The bacterial flagellar secretion chaperone FliS posed a problem of mixed chemistry. Its largely helical site placed leucines, alanines and aromatic rings among amide and charged side chains, so a binder had to cover nonpolar surface without stranding polar groups away from water or a partner.

Target sequence: MNAQVYDQYRKTSVETLSPAKLLLMLYDGALNFLSNAKKAIEEKDIPRAHSQIVRAQDIVVELMATLNMDIPLSNQLYALYDYIHRRLVEANIKKDPAIIDEASHFLRELRDAFAQAAREAGRSRIPNNTEAKKLNIMG

The starting design, an 86-residue helical minibinder: SGAEEEYARESLERLDGMMNDLVAILDKVMDTKDEEEKERYKEELRELHREIMAYADKLFREGINPPEVRIFMVLANHFKSLAEGQ

The two are predicted to dock like this:
């Protein structure tokens, strides 16, 4: 199930999604994997906890790899994503749900902020140009 | 207009620079072992965080509200929270 959601994410984003929608889907995918990892830890299903945390780590790596470093925000996003990735590595070693909660908190706050920014960008109509990449944080 | 777009771009570049400085101070907070030195870095970070939030508020009052400004504020708050937890 969770793997199908992530796979659909990638297929959709390649073909039809705007950069903002792709970003939100990546955040939602990572959050879903982390939720599953916490449930697996509670159930003492360590192999599943491992695989779900790794999937979240892969999404964070994807977020870092696709940043367009030539635009504002990207250095700070990279720094936060790098921190989150390191925390998730530790969470997986320790199977520590508190560290998963920390990572989920940052990802959720970012997700909500980008969702709000995307709504405001559609409403503002400020850019006079056709750089359809108005909030193109991802390159 | 081109002047409005240039001002917005320059404003975002200034915020970006302030944020890079904030991350650099956060790195010092995380790397420093001496508690008195760490507290001095935390105070530097708190002051720069206040400057960032005041500048963002100034932009909002001027009607300069590029979507990136909200993201900068969220990141600034996260970096401050990380520093305070050290």
């Amino acid at each position: 199930m969770n793997a199908q959601v992530y796979d659909q994410y990638r297929k959709t984003s390649v073909e039809t999604l705007s950069p903002a929608k792709l970003l939100l889907m990546l955040y939602d995918g990572a959050l879903n994997f982390l939720s599953n990892a916490k449930k697996a830890i509670e159930e003492k299903d360590i192999p599943r906890a491992h695989s779900q945390i790794v999937r979240a780590q892969d999404i964070v790596v994807e977020l870092m790899a696709t940043l367009n470093m030539d635009i504002p925000l990207s250095n700070q996003l990279y720094a936060l994503y790098d921190y989150i990735h390191r925390r998730l590595v530790e969470a997986n070693i320790k199977k520590d749900p508190a560290i998963i909660d920390e990572a989920s908190h940052f990802l959720r706050e970012l997700r909500d902020a980008f969702a709000q920014a995307a709504r405001e960008a559609g409403r503002s109509r400020i850019p006079n140009n056709t750089e359809a990449k108005k909030l193109n944080i991802m390159g | 207009s081109g002047a409005e777009e240039e001002y917005a771009r320059e404003s975002l570049e200034r915020l970006d620079g302030m944020m890079n400085d904030l991350v650099a101070i956060l790195d010092k907070v995380m790397d420093t072992k001496d508690e008195e030195e760490k507290e001095r870095y935390k105070e530097e970070l708190r002051e720069l965080h206040r400057e960032i939030m005041a500048y963002a508020d100034k932009l909002f009052r001027e009607g300069i509200n590029p979507p990136e400004v909200r993201i900068f504020m969220v990141l600034a708050n996260h970096f401050k929270s990380l520093a305070e937890g050290q």

All structures and binding outcomes described here were computed, and none was measured. Every substitution was in the binder, and each candidate was made from the running best, initially the starting design.

## Candidate 1: p.Met19His and p.Ile71Trp

Binder Met19, in helix 1, lay against target Gln76, while Ile71, in helix 3, nestled among target Leu73, Ala113 and Phe114. Together the substitutions gave what was predicted to be a far poorer binder than the running best. No reliable complex could be modelled. Tryptophan may have been too bulky for that nonpolar patch, but its effect could not be separated from the histidine's.

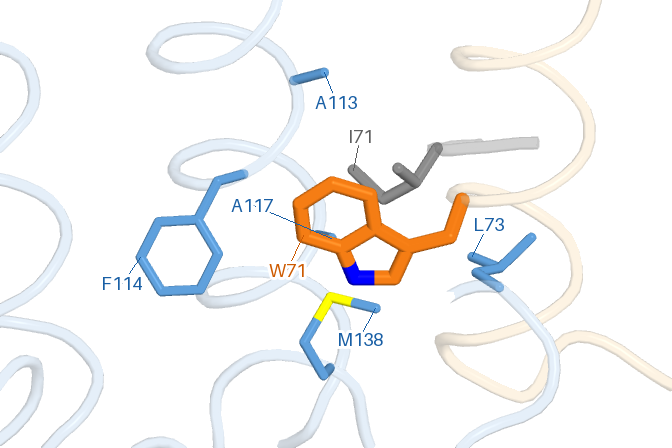
Binder p.Ile71Trp near target Leu73, Ala113 and Phe114, with the old side chain gray, the new one orange and target residues blue. Dashes in these pictures mark polar contacts in a single prediction; a bond that most other predictions lack is treated as absent in the text.

## Candidate 2: p.Pro67Glu and p.Phe79Thr

In binder helix 3, Pro67 touched target Ala117, Ala121 and Leu135, and Phe79 covered target Gln76 and Leu80. The variant was predicted to associate much less readily than the running best. Its placement on the target was uncertain. Either a charge beside nonpolar residues or the loss of an aromatic ring could have been responsible.

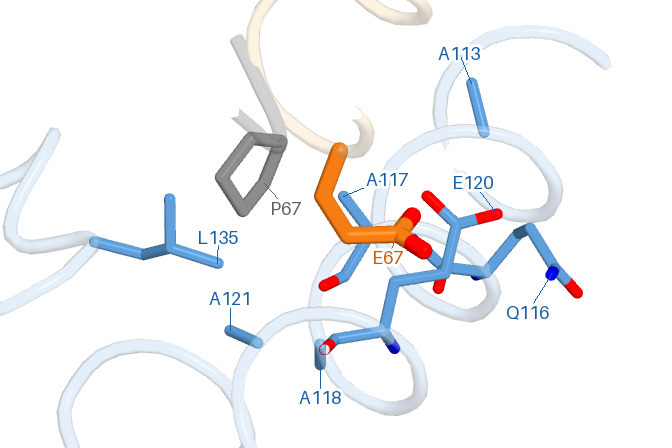
Binder p.Pro67Glu, overlaid on the earlier pose, near target Ala117, Ala121 and Leu135.

## Candidate 3: p.Leu12Ile

Leu12, in binder helix 1, only grazed Pro72 in a target loop. The substitution rendered the binder more potent in prediction and was carried forward. Ile12 sat firmly against Pro72, although binder Phe72 lost its contact there. Branching closer to the backbone probably put carbon where the proline ring could meet it.

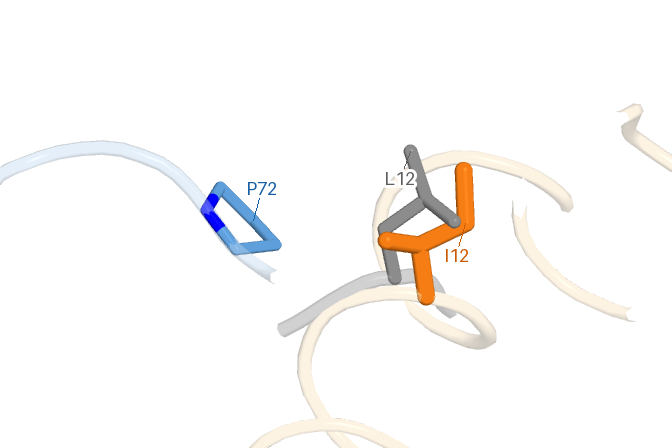
Binder p.Leu12Ile beside target Pro72.

## Candidate 4: p.His78Ser

His78, in binder helix 3, rested on target Phe106 and Glu109. Serine was predicted to favor complex formation and joined the running best. It kept only the Phe106 contact; elsewhere, binder Ile71 reached target Ala117 and binder Leu75 parted from target Leu80. The rigid imidazole ring may have fitted awkwardly here.

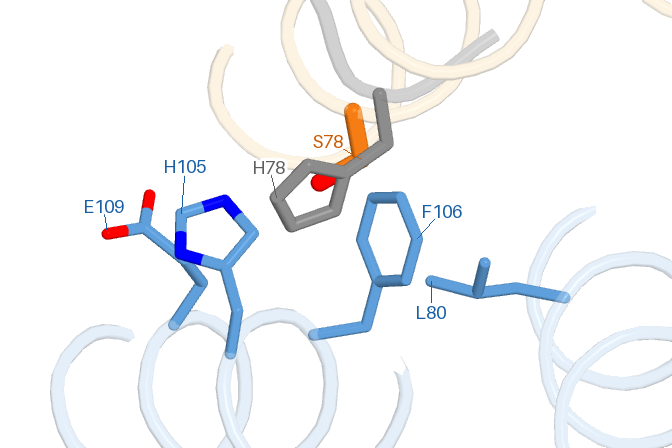
Binder p.His78Ser near target Leu80, Phe106 and Glu109.

## Candidate 5: p.Asp31Glu

Asp31, in binder helix 1, had no persistent partner on FliS. Against the target, the substitution made for an essentially unchanged binder in prediction and was not kept. Glutamate also stayed clear of the interface, so extending the same charge by one carbon presumably mattered little.

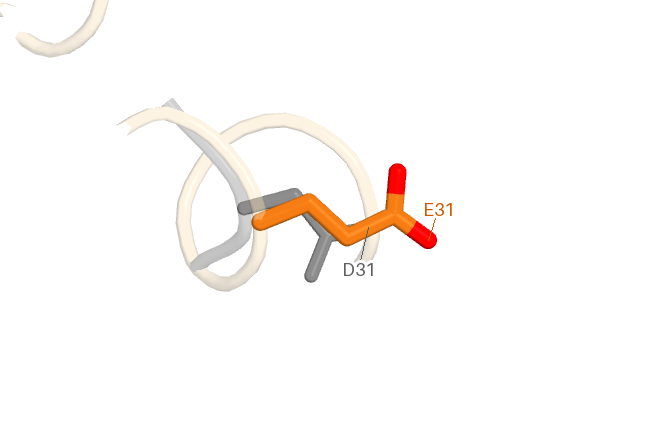
Binder p.Asp31Glu, with no target residue close enough to draw.

## Candidate 6: p.Ser78Gln

Binder Ser78 touched only target Phe106. With glutamine there, predicted binding was on par with the running best, and serine stayed. Gln78 contacted target Phe106, Glu109 and Leu110, hydrogen bonding to Glu109 and the Phe106 backbone. However, binder Val74 lost target Glu109, and binder Phe79 lost target Ala79. Those losses, or the cost of desolvating an amide, may have offset the gains. Since glutamine was tolerated, size alone seemed an unlikely explanation for histidine's disadvantage.

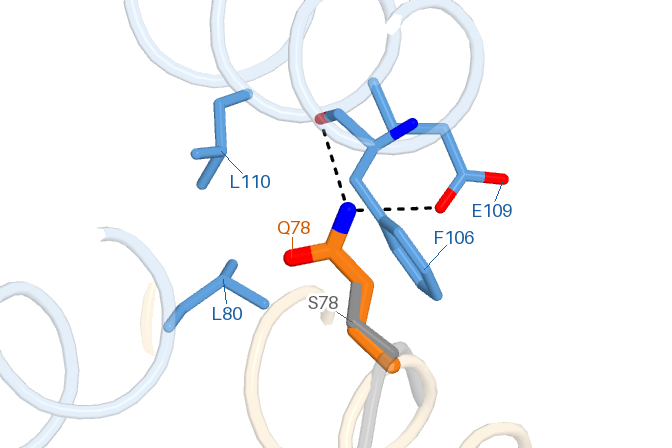
Binder p.Ser78Gln near target Phe106, Glu109 and Leu110.

## Candidate 7: p.Met19Leu

Binder Met19 leaned on target Gln76. The leucine variant was expected to associate far less readily than the running best. Leu19 still met Gln76, and binder Leu75 gained contact with target Gln76 and Leu80, while binder Val23 lost target Ala79. A branched residue replacing flexible methionine may have shifted helix 1, though the contacts did not explain so large a drop.

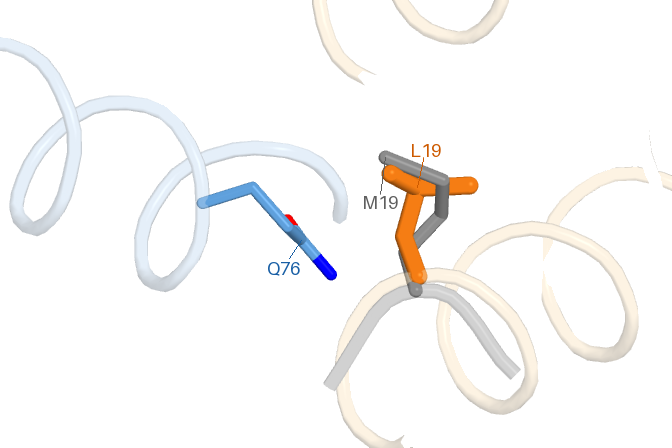
Binder p.Met19Leu beside target Gln76.

## Candidate 8: p.Phe72Tyr

Phe72, in binder helix 3, faced the target loop at Pro72 and Leu73. Adding a hydroxyl rendered the binder far less potent in prediction. Tyr72 held only Leu73. In helix 1, binder Ile12 and Val23 lost target Pro72 and Ala79 respectively, and binder Asp16 lost its hydrogen bond to the target Leu73 backbone. The polar tip probably lacked room or a partner, unsettling the neighboring helix.

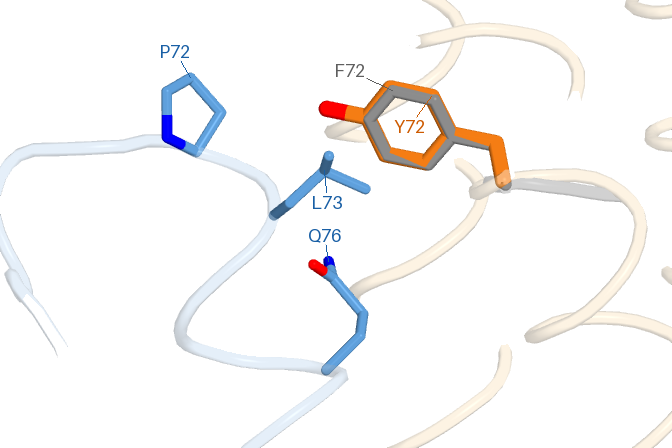
Binder p.Phe72Tyr near target Pro72, Leu73 and Gln76.

## Candidate 9: p.Phe60Ile and p.Leu82Ile

Phe60, in binder helix 2, made no lasting target contact, whereas Leu82, in helix 3, lay against target Tyr83 and Phe106. The pair was predicted to favor complex formation, and both were carried forward. Ile60 remained off the interface and Ile82 kept both aromatic partners. Binder Leu75 gained target Gln76 and Leu80, and binder Ser78 also reached Leu80, while binder Glu68, Arg70 and Ile71 released target Leu73, Gln116 and Ala117 respectively. Helix 3 may have settled more closely over Leu80, but neither substitution could be credited alone.

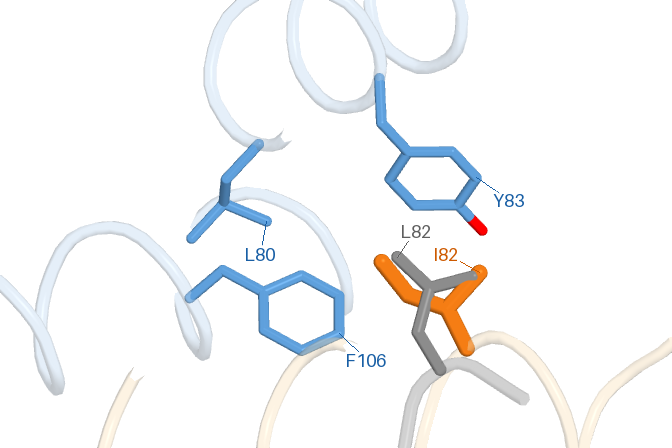
Binder p.Leu82Ile near target Leu80, Tyr83 and Phe106.

## Candidate 10: p.Arg70Tyr and p.Ile71Ser

Binder Arg70 formed a salt bridge with target Glu120, and neighboring Ile71 spanned target Leu73, Ala113 and Phe114. Against the target, these substitutions made for a far worse binder in prediction. Tyr70 found no stable partner, and Ser71 reached only Leu73. Losing the charge pair, the nonpolar cover or both could account for the result.

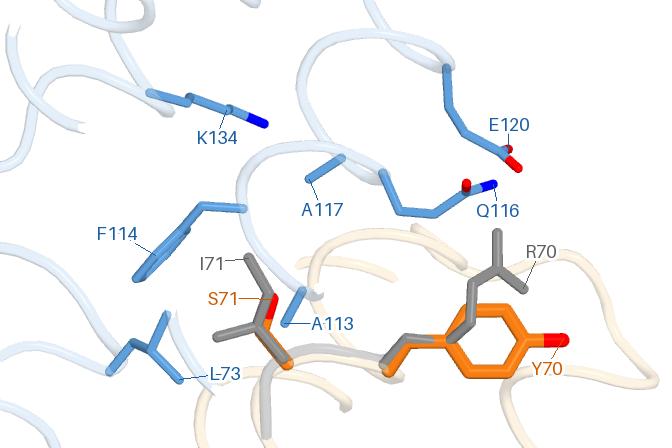
Binder p.Arg70Tyr and p.Ile71Ser near target Leu73, Ala113, Phe114 and Glu120.

## Candidate 11: p.Asn20Lys and p.Leu75Tyr

Binder Asn20 hydrogen bonded to target Gln76, and binder Leu75 sat centrally against target Gln76, Leu77 and Leu80. With both replaced, the design was computed to be a much poorer binder than the running best. No dependable binding arrangement emerged. Tyrosine may have crowded the interface, or lysine may have failed to replace the amide's hydrogen bond.

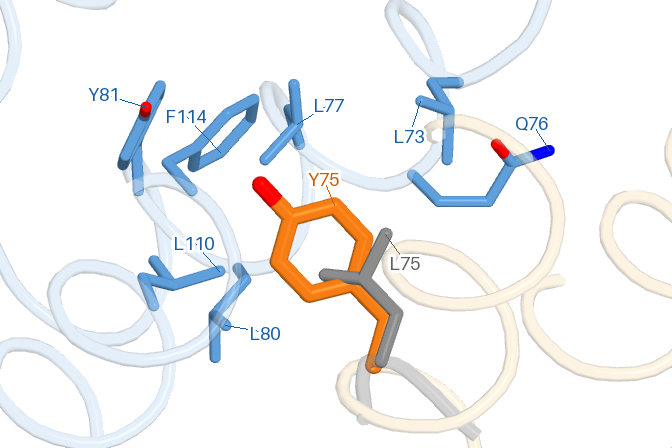
Binder p.Leu75Tyr, overlaid on the earlier pose, near target Gln76, Leu77 and Leu80.

## Candidate 12: p.Ile71Gly

Here binder Ile71, which covered target Leu73, Ala113 and Phe114, changed alone. The variant was predicted to associate less readily than the running best. Gly71 merely brushed Leu73, and binder Pro67 lost target Glu120. This suggested that the isoleucine mattered in its own right, probably by filling the nonpolar patch, although glycine could also have loosened the helix.

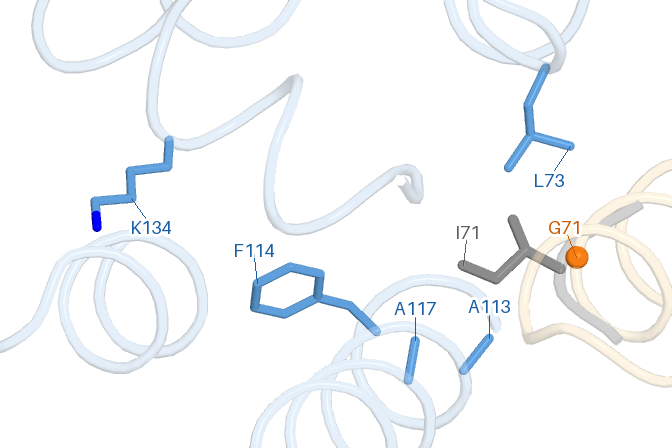
Binder p.Ile71Gly near target Leu73, Ala113 and Phe114.

## Candidate 13: p.Ile12Thr

Binder Ile12 pressed against target Pro72. Threonine rendered the binder neither more nor less potent in prediction, so isoleucine remained. Thr12 preserved that contact, and binder Glu68 regained target Leu73. Threonine and isoleucine both branch at the beta carbon, unlike leucine, suggesting that shape counted for more than hydrophobicity here.

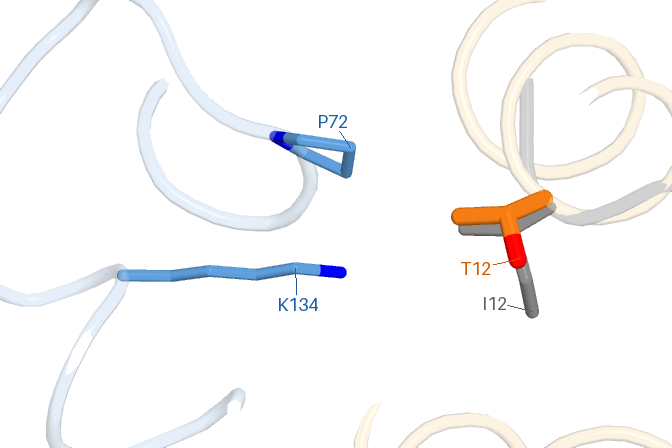
Binder p.Ile12Thr near target Pro72 and Lys134.

## Candidate 14: p.Asn65Gly and p.Phe79His

Asn65, in a binder loop, had no regular target partner, while binder Phe79 lay across target Gln76, Ala79 and Leu80. The pair was predicted to disfavor complex formation. Gly65 stayed unengaged, His79 only skimmed those three residues, and binder Asp16 lost its hydrogen bonds to target Leu73 and Gln76. The smaller, more polar ring was a plausible cause, but added loop flexibility could not be excluded.

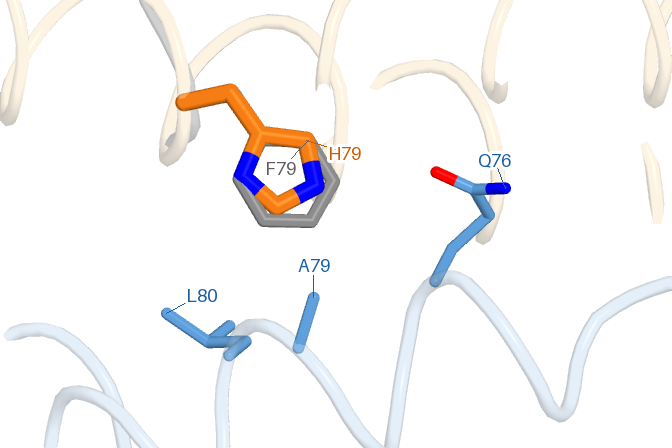
Binder p.Phe79His near target Gln76, Ala79 and Leu80.

## Candidate 15: p.Glu68Phe

Glu68, early in binder helix 3, made glancing contact with target Pro72 and Leu73. Against the target, phenylalanine made for a binder of about the same predicted strength and was not adopted. Its ring did settle onto both residues. The contacts left unexplained why this extra packing brought no benefit.

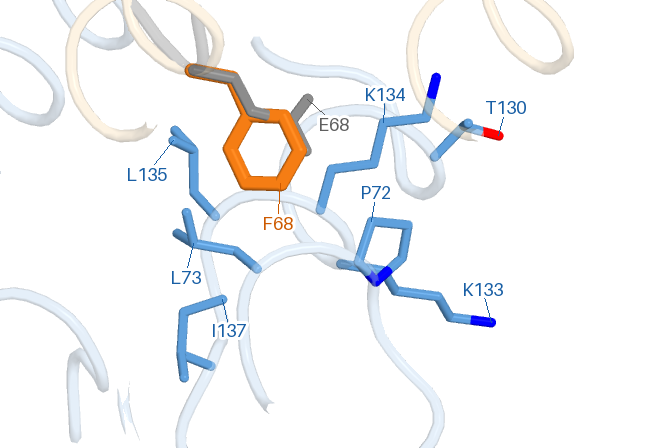
Binder p.Glu68Phe near target Pro72, Leu73 and Leu135.

## Candidate 16: p.Asn65Asp and p.Arg70Lys

Binder Asn65 lay outside the stable interface, and binder Arg70 paired with target Glu120. With both substitutions, predicted binding was level with the running best, and neither was kept. Asp65 remained unengaged and Lys70 preserved the salt bridge, although binder Pro67 and Ile71 lost target Glu120 and Ala113 respectively. Either positive side chain appeared to serve.

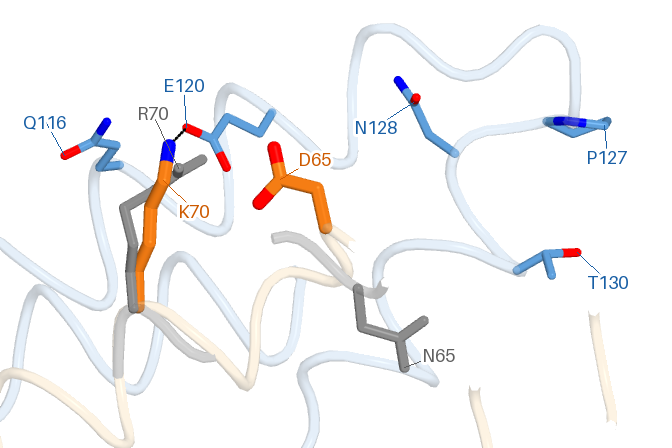
Binder p.Asn65Asp and p.Arg70Lys with target Gln116 and Glu120.

## The overall best and what FliS favored

The overall best was candidate 9, which carried p.Leu12Ile, p.Phe60Ile, p.His78Ser and p.Leu82Ile and was predicted to bind far better than the starting design.

Its sequence: SGAEEEYARESIERLDGMMNDLVAILDKVMDTKDEEEKERYKEELRELHREIMAYADKLIREGINPPEVRIFMVLANSFKSIAEGQ

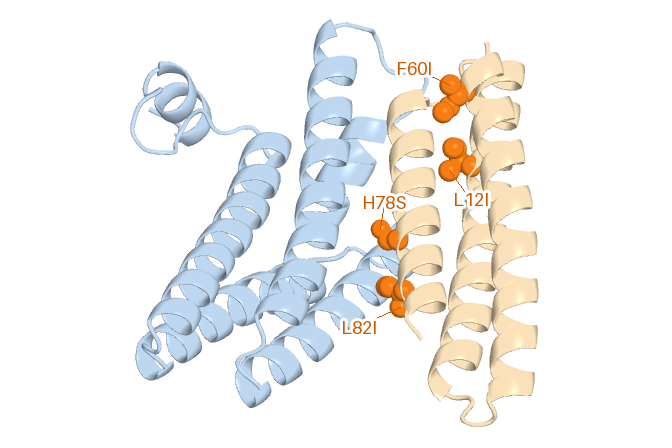
The final complex, with the target pale blue, the binder pale orange and side chains differing from the start as orange spheres.

The predictions favored a largely nonpolar face on binder helix 3: Ile71 against target Leu73, Ala113 and Phe114, Phe72 against the target loop, Leu75 and Phe79 over target Gln76 and Leu80, and Ile82 against target Tyr83 and Phe106. Serine or glutamine suited binder position 78 better than histidine, and arginine or lysine at position 70 paired with target Glu120.

On binder helix 1, they favored a beta-branched residue at position 12 and methionine at 19, with Asp16 and Asn20 satisfying the amide of target Gln76.

They argued directly against leucine at binder position 19, glycine at 71 and tyrosine at 72. Tryptophan or serine at 71, tyrosine at 75 and smaller polar residues at 79 were suspect too, though only seen in paired substitutions. Extra contacts at 68 and 78 brought no predicted gain, whereas seemingly conservative changes near target Leu73 and Gln76 carried large predicted costs.